The target is the NAD(P)-dependent oxidoreductase from Limosilactobacillus fermentum, with the sequence: MTVLEQDALTLSKDELANFDVVVNAFSTSPAEADNHQKLAEHLVHRLGGDQRLLVILGAGSLLDGADDHLVVDDIKKTPGADAWIAIPEGQKKELDYLRTVSGIDWVGISPSYTFKPGPASDQMLVGNDHLLRNDAGESYTTAGTMAKAMVAEILHPAHHRECFTVANS
The starting minibinder, which served as the first reference, has the sequence: MIIIKKNDDDNYNFIQMLNAKKFLKNKKEEDQLYELLALLIFLKFLQQQAPRKGGKKDEEEELEEIEDLPKRFERRLRRRLR

Co-folded model of the target and the binder:
């Protein structure tokens, strides 16, 4: 395993060309949240049609309820959300951009409402654009479940130019 | 390959680049990929969520319990560099 300290926004086409899968686990402060879309654009412009781009998104871009409202709209109602809401809003802009892209094989993956540490679910829930809830009405995803879903998608592609979401049962 | 950048808040940004064909026939490397992805995903989300102290009380308690994880991730990365 090789680790390099480098700004992701400076990755060149030649540096990326040596790999067939790129996993975007980029994070920003609220003040730099527009960099989510900027990095997505940067990578899309430098990847070819024989490469895959996997993008880790957030639950804010999912839909919920009978009215199909954005989960980010629910998040805005929580106390203190103003301090960090720019992050899920920036990820929504990133996803809106990715949905316009047809030249590369991108896939977005979102956790459910609550992300927490823990092992993978034995029986994960899988969906597309809508927030998942288990039989107890809980909406959460552990790091293990996300990692298991991503390994499966990397090794056995099942999604193309779309999003999917996973949750613990 | 992992591209890492420590930002102004001592948080880490990650881009992982890999060749998937290498992992299709090697379960040990697949398990290593799983562990690394789980750690990267975990750090991405909890670093983003740490400022959400105004969120649900249960989430605040989880964030306090795991504040040490970015340091543990850095130690694991440094070990793998050797």
């Amino acid at each position: 395993m090789t680790v390099l300290e480098q700004d992701a926004l400076t990755l060149s086409k030649d540096e990326l060309a040596n790999f067939d899968v790129v996993v975007n686990a980029f994070s920003t402060s609220p003040a730099e949240a527009d960099n989510h879309q900027k990095l997505a654009e940067h990578l899309v412009h430098r990847l070819g049609g024989d490469q895959r781009l996997l993008v880790i998104l957030g639950a804010g871009s999912l839909l919920d309820g009978a009215d199909d409202h954005l989960v980010v709209d629910d998040i805005k109602k929580t106390p203190g959300a103003d301090a960090w809401i720019a992050i899920p809003e920036g990820q929504k802009k990133e996803l809106d951009y990715l949905r316009t892209v047809s030249g590369i094989d991108w896939v977005g993956i979102s956790p459910s409402y609550t992300f927490k540490p823990g092992p993978a679910s034995d029986q994960m829930l899988v969906g597309n654009d809508h927030l998942l809830r288990n039989d107890a009405g809980e909406s959460y995803t552990t790091a293990g479940t996300m990692a298991k879903a991503m390994v499966a998608e990397i090794l056995h592609p099942a999604h193309h130019r779309e999003c999917f979401t996973v949750a613990n049962s | 390959m992992i591209i890492i950048k420590k930002n102004d808040d001592d948080n880490y940004n990650f881009i992982q680049m890999l060749n998937a064909k290498k992992f299709l026939k090697n379960k040990k490397e697949e398990d290593q990929l799983y562990e690394l992805l789980a750690l990267l995903i975990f750090l991405k989300f909890l670093q983003q969520q740490a400022p959400r102290k105004g969120g649900k009380k249960d989430e605040e308690e989880e964030l306090e319990e795991i504040e040490d994880l970015p340091k543990r991730f850095e130690r694991r990365l440094r070990r793998r560099l050797r």
The structures and the binding outcomes described here are all computational predictions, not laboratory measurements.

Trial 1 combined F14W, Y34W and Q48L. In the reference, the binder's Phe14, on its second strand, paired backbone to backbone with the target's Ala25 and Phe26. Tyr34 and Gln48 both sat on the binder's first helix, Tyr34 against the target's Gly144, Ala147 and Lys148, and Gln48 against its Ser27 and Ile87. The F14W/Y34W/Q48L variant showed poorer predicted binding, so the reference stayed as it was. Trp14 kept the strand pairing and Trp34 even added contacts, with Val151 and the backbone of Gly144, while Leu48 lost Ser27. A nonpolar Leu cannot replace the polar character of Gln, but the three effects cannot be separated.

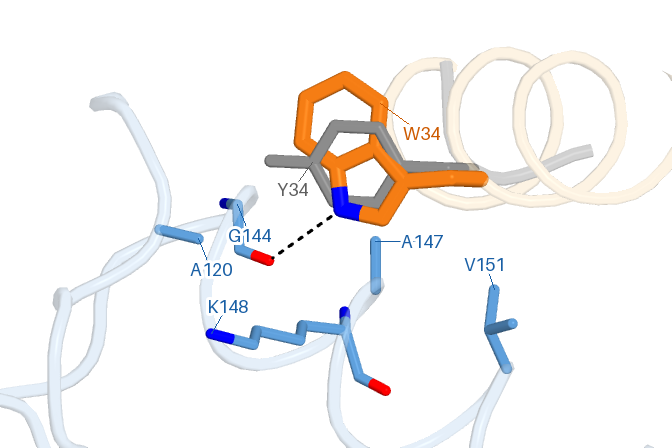
Y34W in close-up, with the old side chain in gray, the new one in orange and the target's Gly144, Ala147, Lys148 and Val151 among the residues in blue. Each close-up shows one of several predicted models, with close polar atoms joined by dashes; the text goes by what most predictions agree on, which may be fewer bonds.

Trial 2 combined I15M, Y34L and K44M. The binder's Ile15, on the second strand, packed against the target's Ala8, Leu11 and Asn24. Tyr34 was placed as before, and Lys44, further along the first helix, lay against the target's Ala25 and Ile56 while its side chain hydrogen-bonded to the backbone of Phe26. In the I15M/Y34L/K44M variant, the modelled interaction with the target was weakened, and the reference was kept. Met44 still covered Ala25 and Ile56 but lost the hydrogen bond, as expected of a side chain without a charged group. Met15 gave up Ala8 for Leu43, and Leu34 gave up Gly144, so the loss has several possible sources.

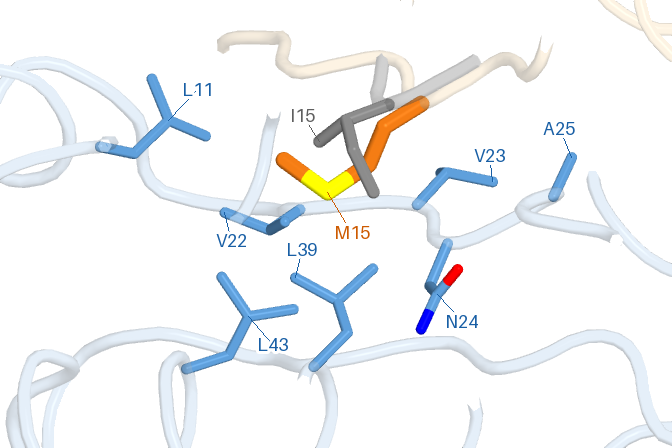
I15M in close-up, with the target's Leu11, Asn24 and Leu43 among the residues shown.

Trial 3 made one substitution, I41V. The binder's Ile41, in the middle of the first helix, filled a nonpolar pocket formed by the target's Ile56, Phe115, Met146, Ala147 and Met150. In the I41V variant, the predicted bond with the target was about as strong as in the reference, which was left unchanged. Val41 kept Phe115, Met146 and Met150 but no longer reached Ile56 or Ala147. Val, like Ile, is nonpolar and branched right next to the backbone, which may be why so little changed.

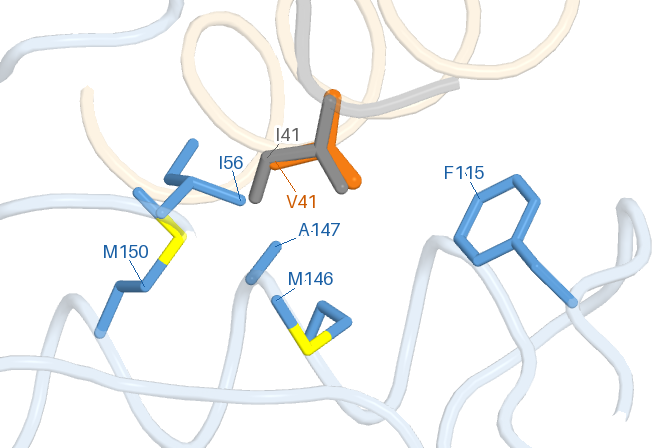
I41V in close-up, with the target's Ile56, Phe115, Met146, Ala147 and Met150.

Trial 4 combined D9G, M17R and F42L. Asp9, in a binder loop, had only a marginal contact with the target's Ser29. Met17, on the second strand, packed against the target's Phe19 and Val22, and Phe42, on the first helix, against its Pro117. The D9G/M17R/F42L variant showed much poorer predicted binding, and the reference stood. Gly9 made no lasting contact, Arg17 kept only Phe19, and Leu42 held Pro117. A charged Arg probably suits this nonpolar patch badly, though the trial does not isolate it.

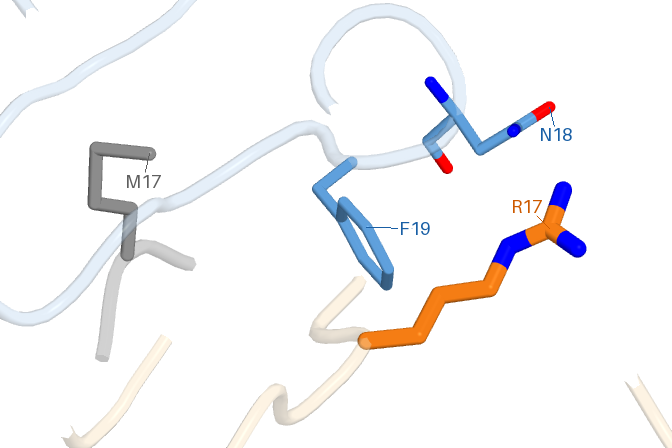
M17R in close-up, with the old binder laid onto the new pose and the target's Asn18 and Phe19 shown.

Trial 5 tested E59R on the binder's second helix, where Glu59 had no lasting contact with the target. In the E59R variant, the modelled interaction with the target was preserved, at about the same level, and the reference did not change. Arg59 touched nothing on the target either. Even a reversal of charge probably matters little this far from the interface.

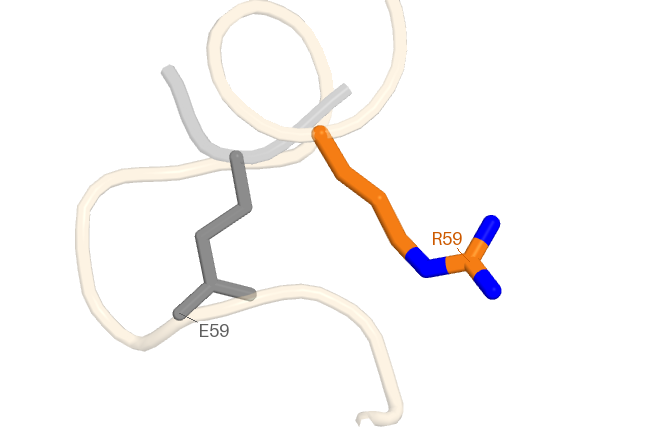
E59R in close-up, with the old binder laid onto the new pose and no target residue near enough to be drawn.

Trial 6 tested A20E in the loop after the binder's second strand. The backbone of the binder's Ala20 hydrogen-bonded to the target's Asp20. In the A20E variant, the predicted bond with the target was far weaker than in the reference, which was retained. Glu20 lost that hydrogen bond and lay against the target's Ile154 instead. Placing a negative side chain near the negative Asp20 is a likely cause.

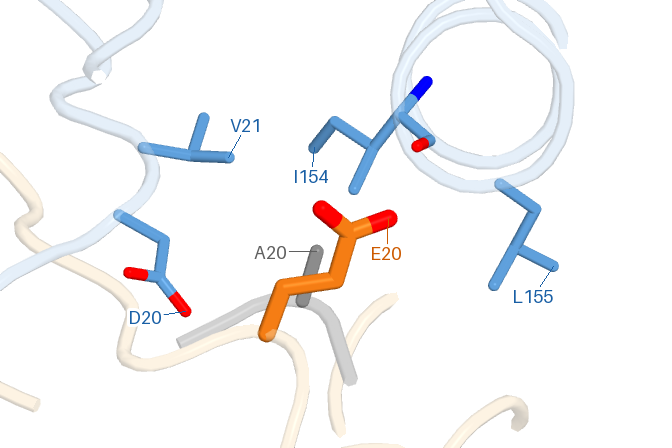
A20E in close-up, with the target's Asp20, Val21, Ile154 and Leu155.

Trial 7 returned to the helix pocket with I41L, replacing the Ile41 that touched the target's Ile56, Phe115, Met146, Ala147 and Met150. The I41L variant showed poorer predicted binding, and Ile41 stayed in the reference. Leu41 lost Ile56 and Met150 and gained Ala143, while the neighboring Lys44 lost its packing on Ala25 and Ile56. Leu is as large and as nonpolar as Ile, so the difference probably lies in shape: Leu branches one carbon further from the backbone.

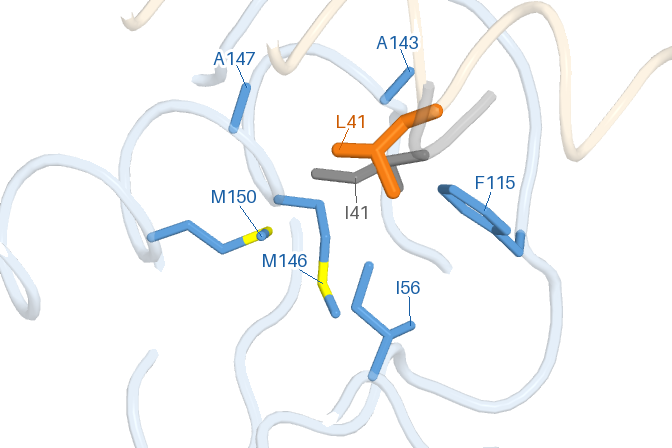
I41L in close-up, with the target's Ile56, Phe115, Ala143, Met146, Ala147 and Met150.

Trial 8 combined I2K, F45Y and R52I. Ile2, on the binder's first strand, paired its backbone with the target's Thr2 and Leu4 and packed on the target's Met1. On the first helix, Phe45 packed on the target's Ile56, Pro111 and Phe115, and Arg52 on its Trp84. In the I2K/F45Y/R52I variant, the modelled interaction with the target was preserved, at about the same level, so none of the three was carried forward. Lys2 lay against Leu4 and Phe19, Tyr45 kept Phe115 and turned toward Lys116 and Pro117, and Ile52 stayed on Trp84. Tyr keeps the aromatic ring of Phe, which may have helped, but gains and losses within the group could also have cancelled.

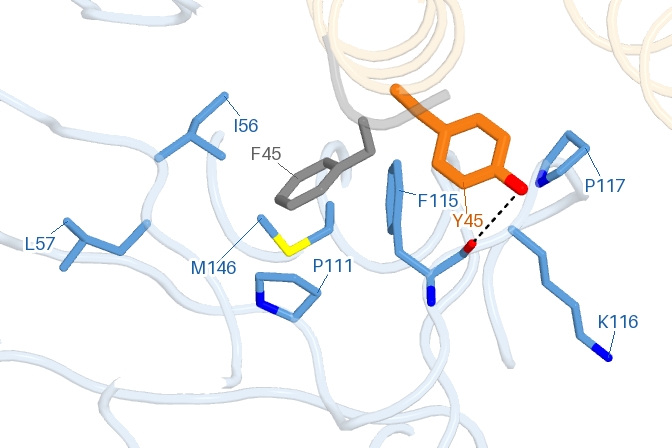
F45Y in close-up, with the target's Ile56, Pro111, Phe115, Lys116 and Pro117 among the residues shown.

Trial 9 tested I41Y, again at the pocket lined by the target's Ile56, Phe115, Met146, Ala147 and Met150. In the I41Y variant, the predicted bond with the target was weaker than in the reference, so Ile41 remained. Tyr41 kept every one of those contacts except Phe115, but the binder's Phe45 lost Ile56 and Pro111, and Gln48 lost Ile87. The much bulkier side chain probably crowded its neighbors.

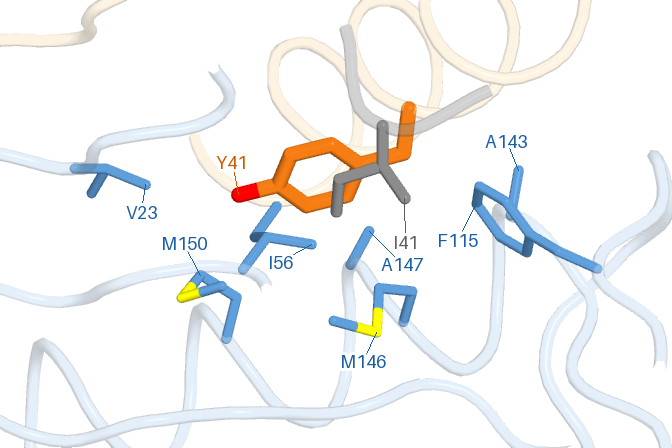
I41Y in close-up, with the target's Ile56, Phe115, Met146, Ala147 and Met150 among the residues shown.

Trial 10 tested K44E alone. The binder's Lys44 packed on the target's Ala25 and Ile56, and its side chain hydrogen-bonded to the backbone of Phe26. The K44E variant showed much poorer predicted binding, and Lys44 was kept. Glu44 lost all of these contacts and formed a hydrogen bond to Ser27 instead. Glu is shorter than Lys and opposite in charge, so it probably could not take over both roles.

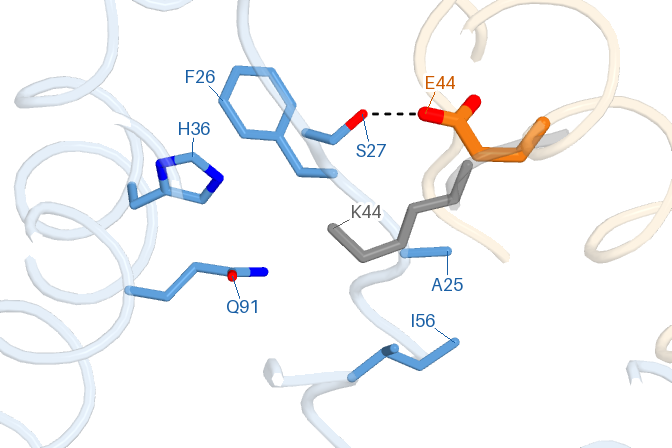
K44E in close-up, with the target's Ala25, Phe26, Ser27 and Ile56 among the residues shown.

Trial 11 tested L77I on the binder's second helix, where Leu77 just grazed the target's Met1 and Val3. In the L77I variant, the modelled interaction with the target was preserved, at about the same level, and the reference was unchanged. Ile77 settled on Met1. The two side chains are equal in size and both nonpolar, which fits a small effect at the interface's edge.

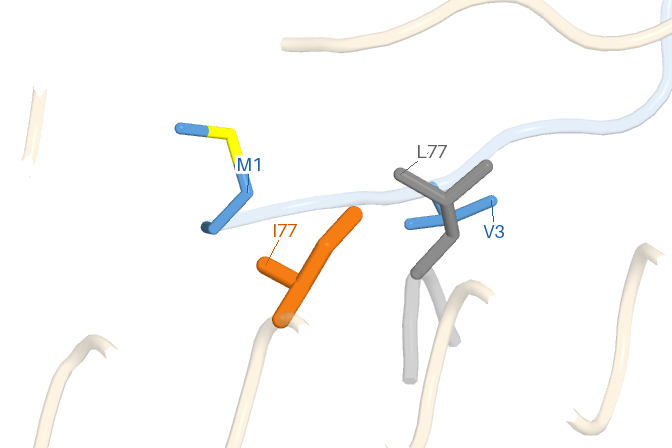
L77I in close-up, with the old binder laid onto the new pose and the target's Met1 and Val3 shown.

Trial 12 tested A38Y. Ala38, on the binder's first helix, came only slightly into contact with the target's Ala143 and Ala147. In the A38Y variant, the predicted bond with the target was stronger than in the reference, and A38Y became part of the new reference. Tyr38 packed on the target's Ala143 and Gly144, and its side chain hydrogen-bonded to the backbone of Gly118. A larger side chain with both an aromatic ring and a polar group probably used space that Ala had left empty.

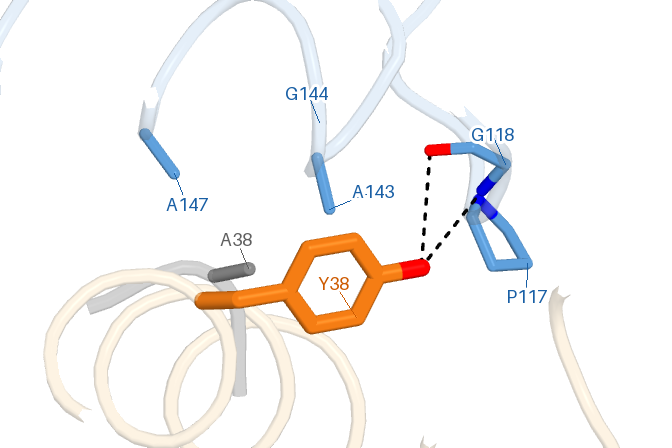
A38Y in close-up, with the target's Pro117, Gly118, Ala143, Gly144 and Ala147.

Trial 13 added F14M, Y34M and F42K to the reference carrying Tyr38. Phe14 paired with the target's Ala25 and Phe26, Tyr34 packed on Gly144, Ala147, Lys148 and Val151, and Phe42 on Pro117. The F14M/Y34M/F42K variant showed poorer predicted binding, and the reference held. Met14 and Lys42 kept their contacts, while Met34 lost Gly144. Elsewhere, the binder's Asn19 lost the target's Phe19 and Asp20. The missing aromatic rings may have contributed, but the contacts do not show which substitution mattered most.

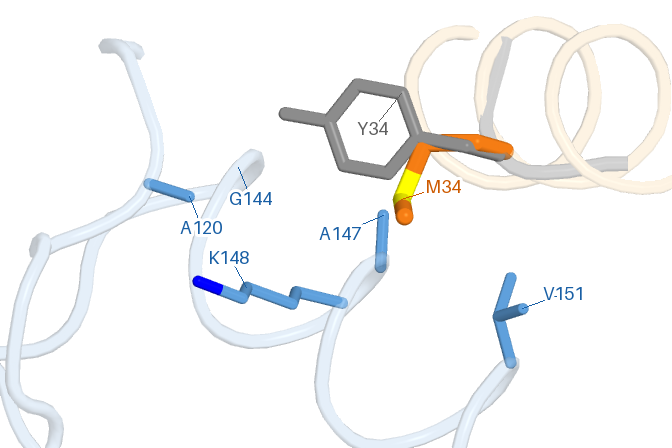
Y34M in close-up, with the target's Gly144, Ala147, Lys148 and Val151 among the residues shown.

Trial 14 combined I2M, Y34I and L69E. In the reference, Ile2 now lay on the target's Leu4 and Phe19, Tyr34 was placed as in the previous trial, and Leu69, on the second helix, had no lasting contact. In the I2M/Y34I/L69E variant, the modelled interaction with the target was weakened, and nothing was carried forward. Met2 kept both contacts and Glu69 made none, but Ile34 held only Val151. The smaller, non-aromatic Ile probably covers less of the target's helix, though the other two substitutions cannot be ruled out.

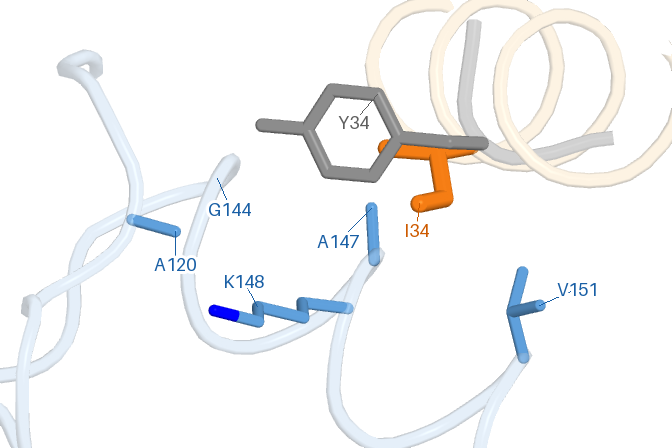
Y34I in close-up, with the target's Gly144, Ala147, Lys148 and Val151 among the residues shown.

Trial 15 combined I3L, Q16L and Q48E. Ile3, on the first strand, paired its backbone with the target's Thr2 and Leu4 and packed on Met1. Gln16, on the second strand, paired its backbone with Val23, and Gln48, on the first helix, packed on Ser27. In the I3L/Q16L/Q48E variant, the predicted bond with the target was stronger than in the reference, and all three substitutions were adopted. Leu3 and Leu16 kept their backbone pairing, and Leu3 packed on Val3 in place of Met1. Glu48 touched Ser27 and Ile87 and hydrogen-bonded to Gln91. That added polar contact may have helped, but the trial does not divide the credit.

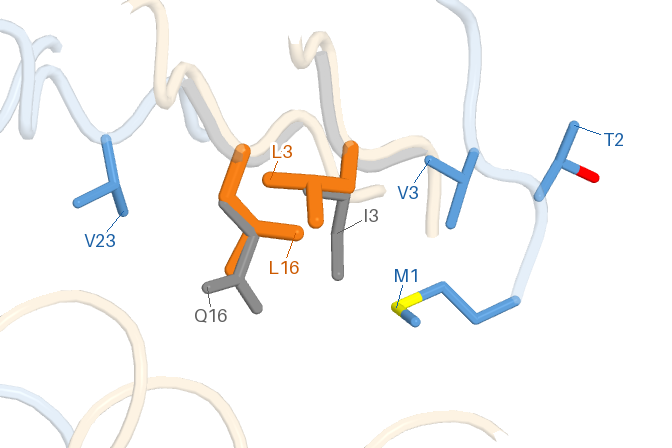
I3L and Q16L in close-up, with the target's Met1, Thr2, Val3 and Val23.

The best design overall therefore carried A38Y, I3L, Q16L and Q48E, and its predicted binding was far better than that of the starting design. Its sequence is: MILIKKNDDDNYNFILMLNAKKFLKNKKEEDQLYELLYLLIFLKFLQEQAPRKGGKKDEEEELEEIEDLPKRFERRLRRRLR

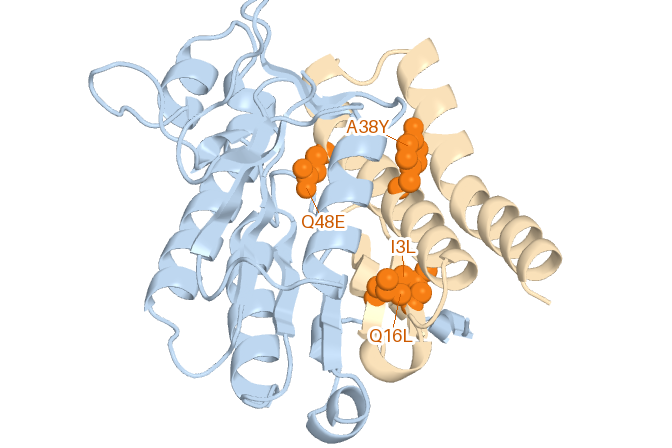
The whole final complex, with the target in pale blue, the binder in pale orange and the side chains changed by A38Y, I3L, Q16L and Q48E as orange spheres.

The predictions favored a binder that pairs its first strand with the target's Thr2 and Leu4 and its second with the stretch from Asp20 to Ser27, while its first helix covers the target's helix from Ala143 to Leu155. On that helix, position 41 wanted a compact nonpolar side chain branched next to the backbone: Ile and Val scored alike, while Leu and Tyr each did worse alone. Position 38 favored Tyr over Ala, the clearest single gain. Position 44 favored Lys, which joins nonpolar packing to a hydrogen bond; Glu there was very costly, and Met lost ground only as part of a group. Glu at position 48, by contrast, belonged to a successful group, so an acid's value depended on its exact surroundings.

Tyr34 is best kept, since Trp, Leu, Met and Ile all appeared in weaker variants, though never alone. Phe42 deserves the same caution, as do nonpolar residues at position 17. An acidic side chain at position 20, close to the target's Asp20, is best avoided. Positions 59 and 77 tolerated the changes tried and seem to offer little leverage.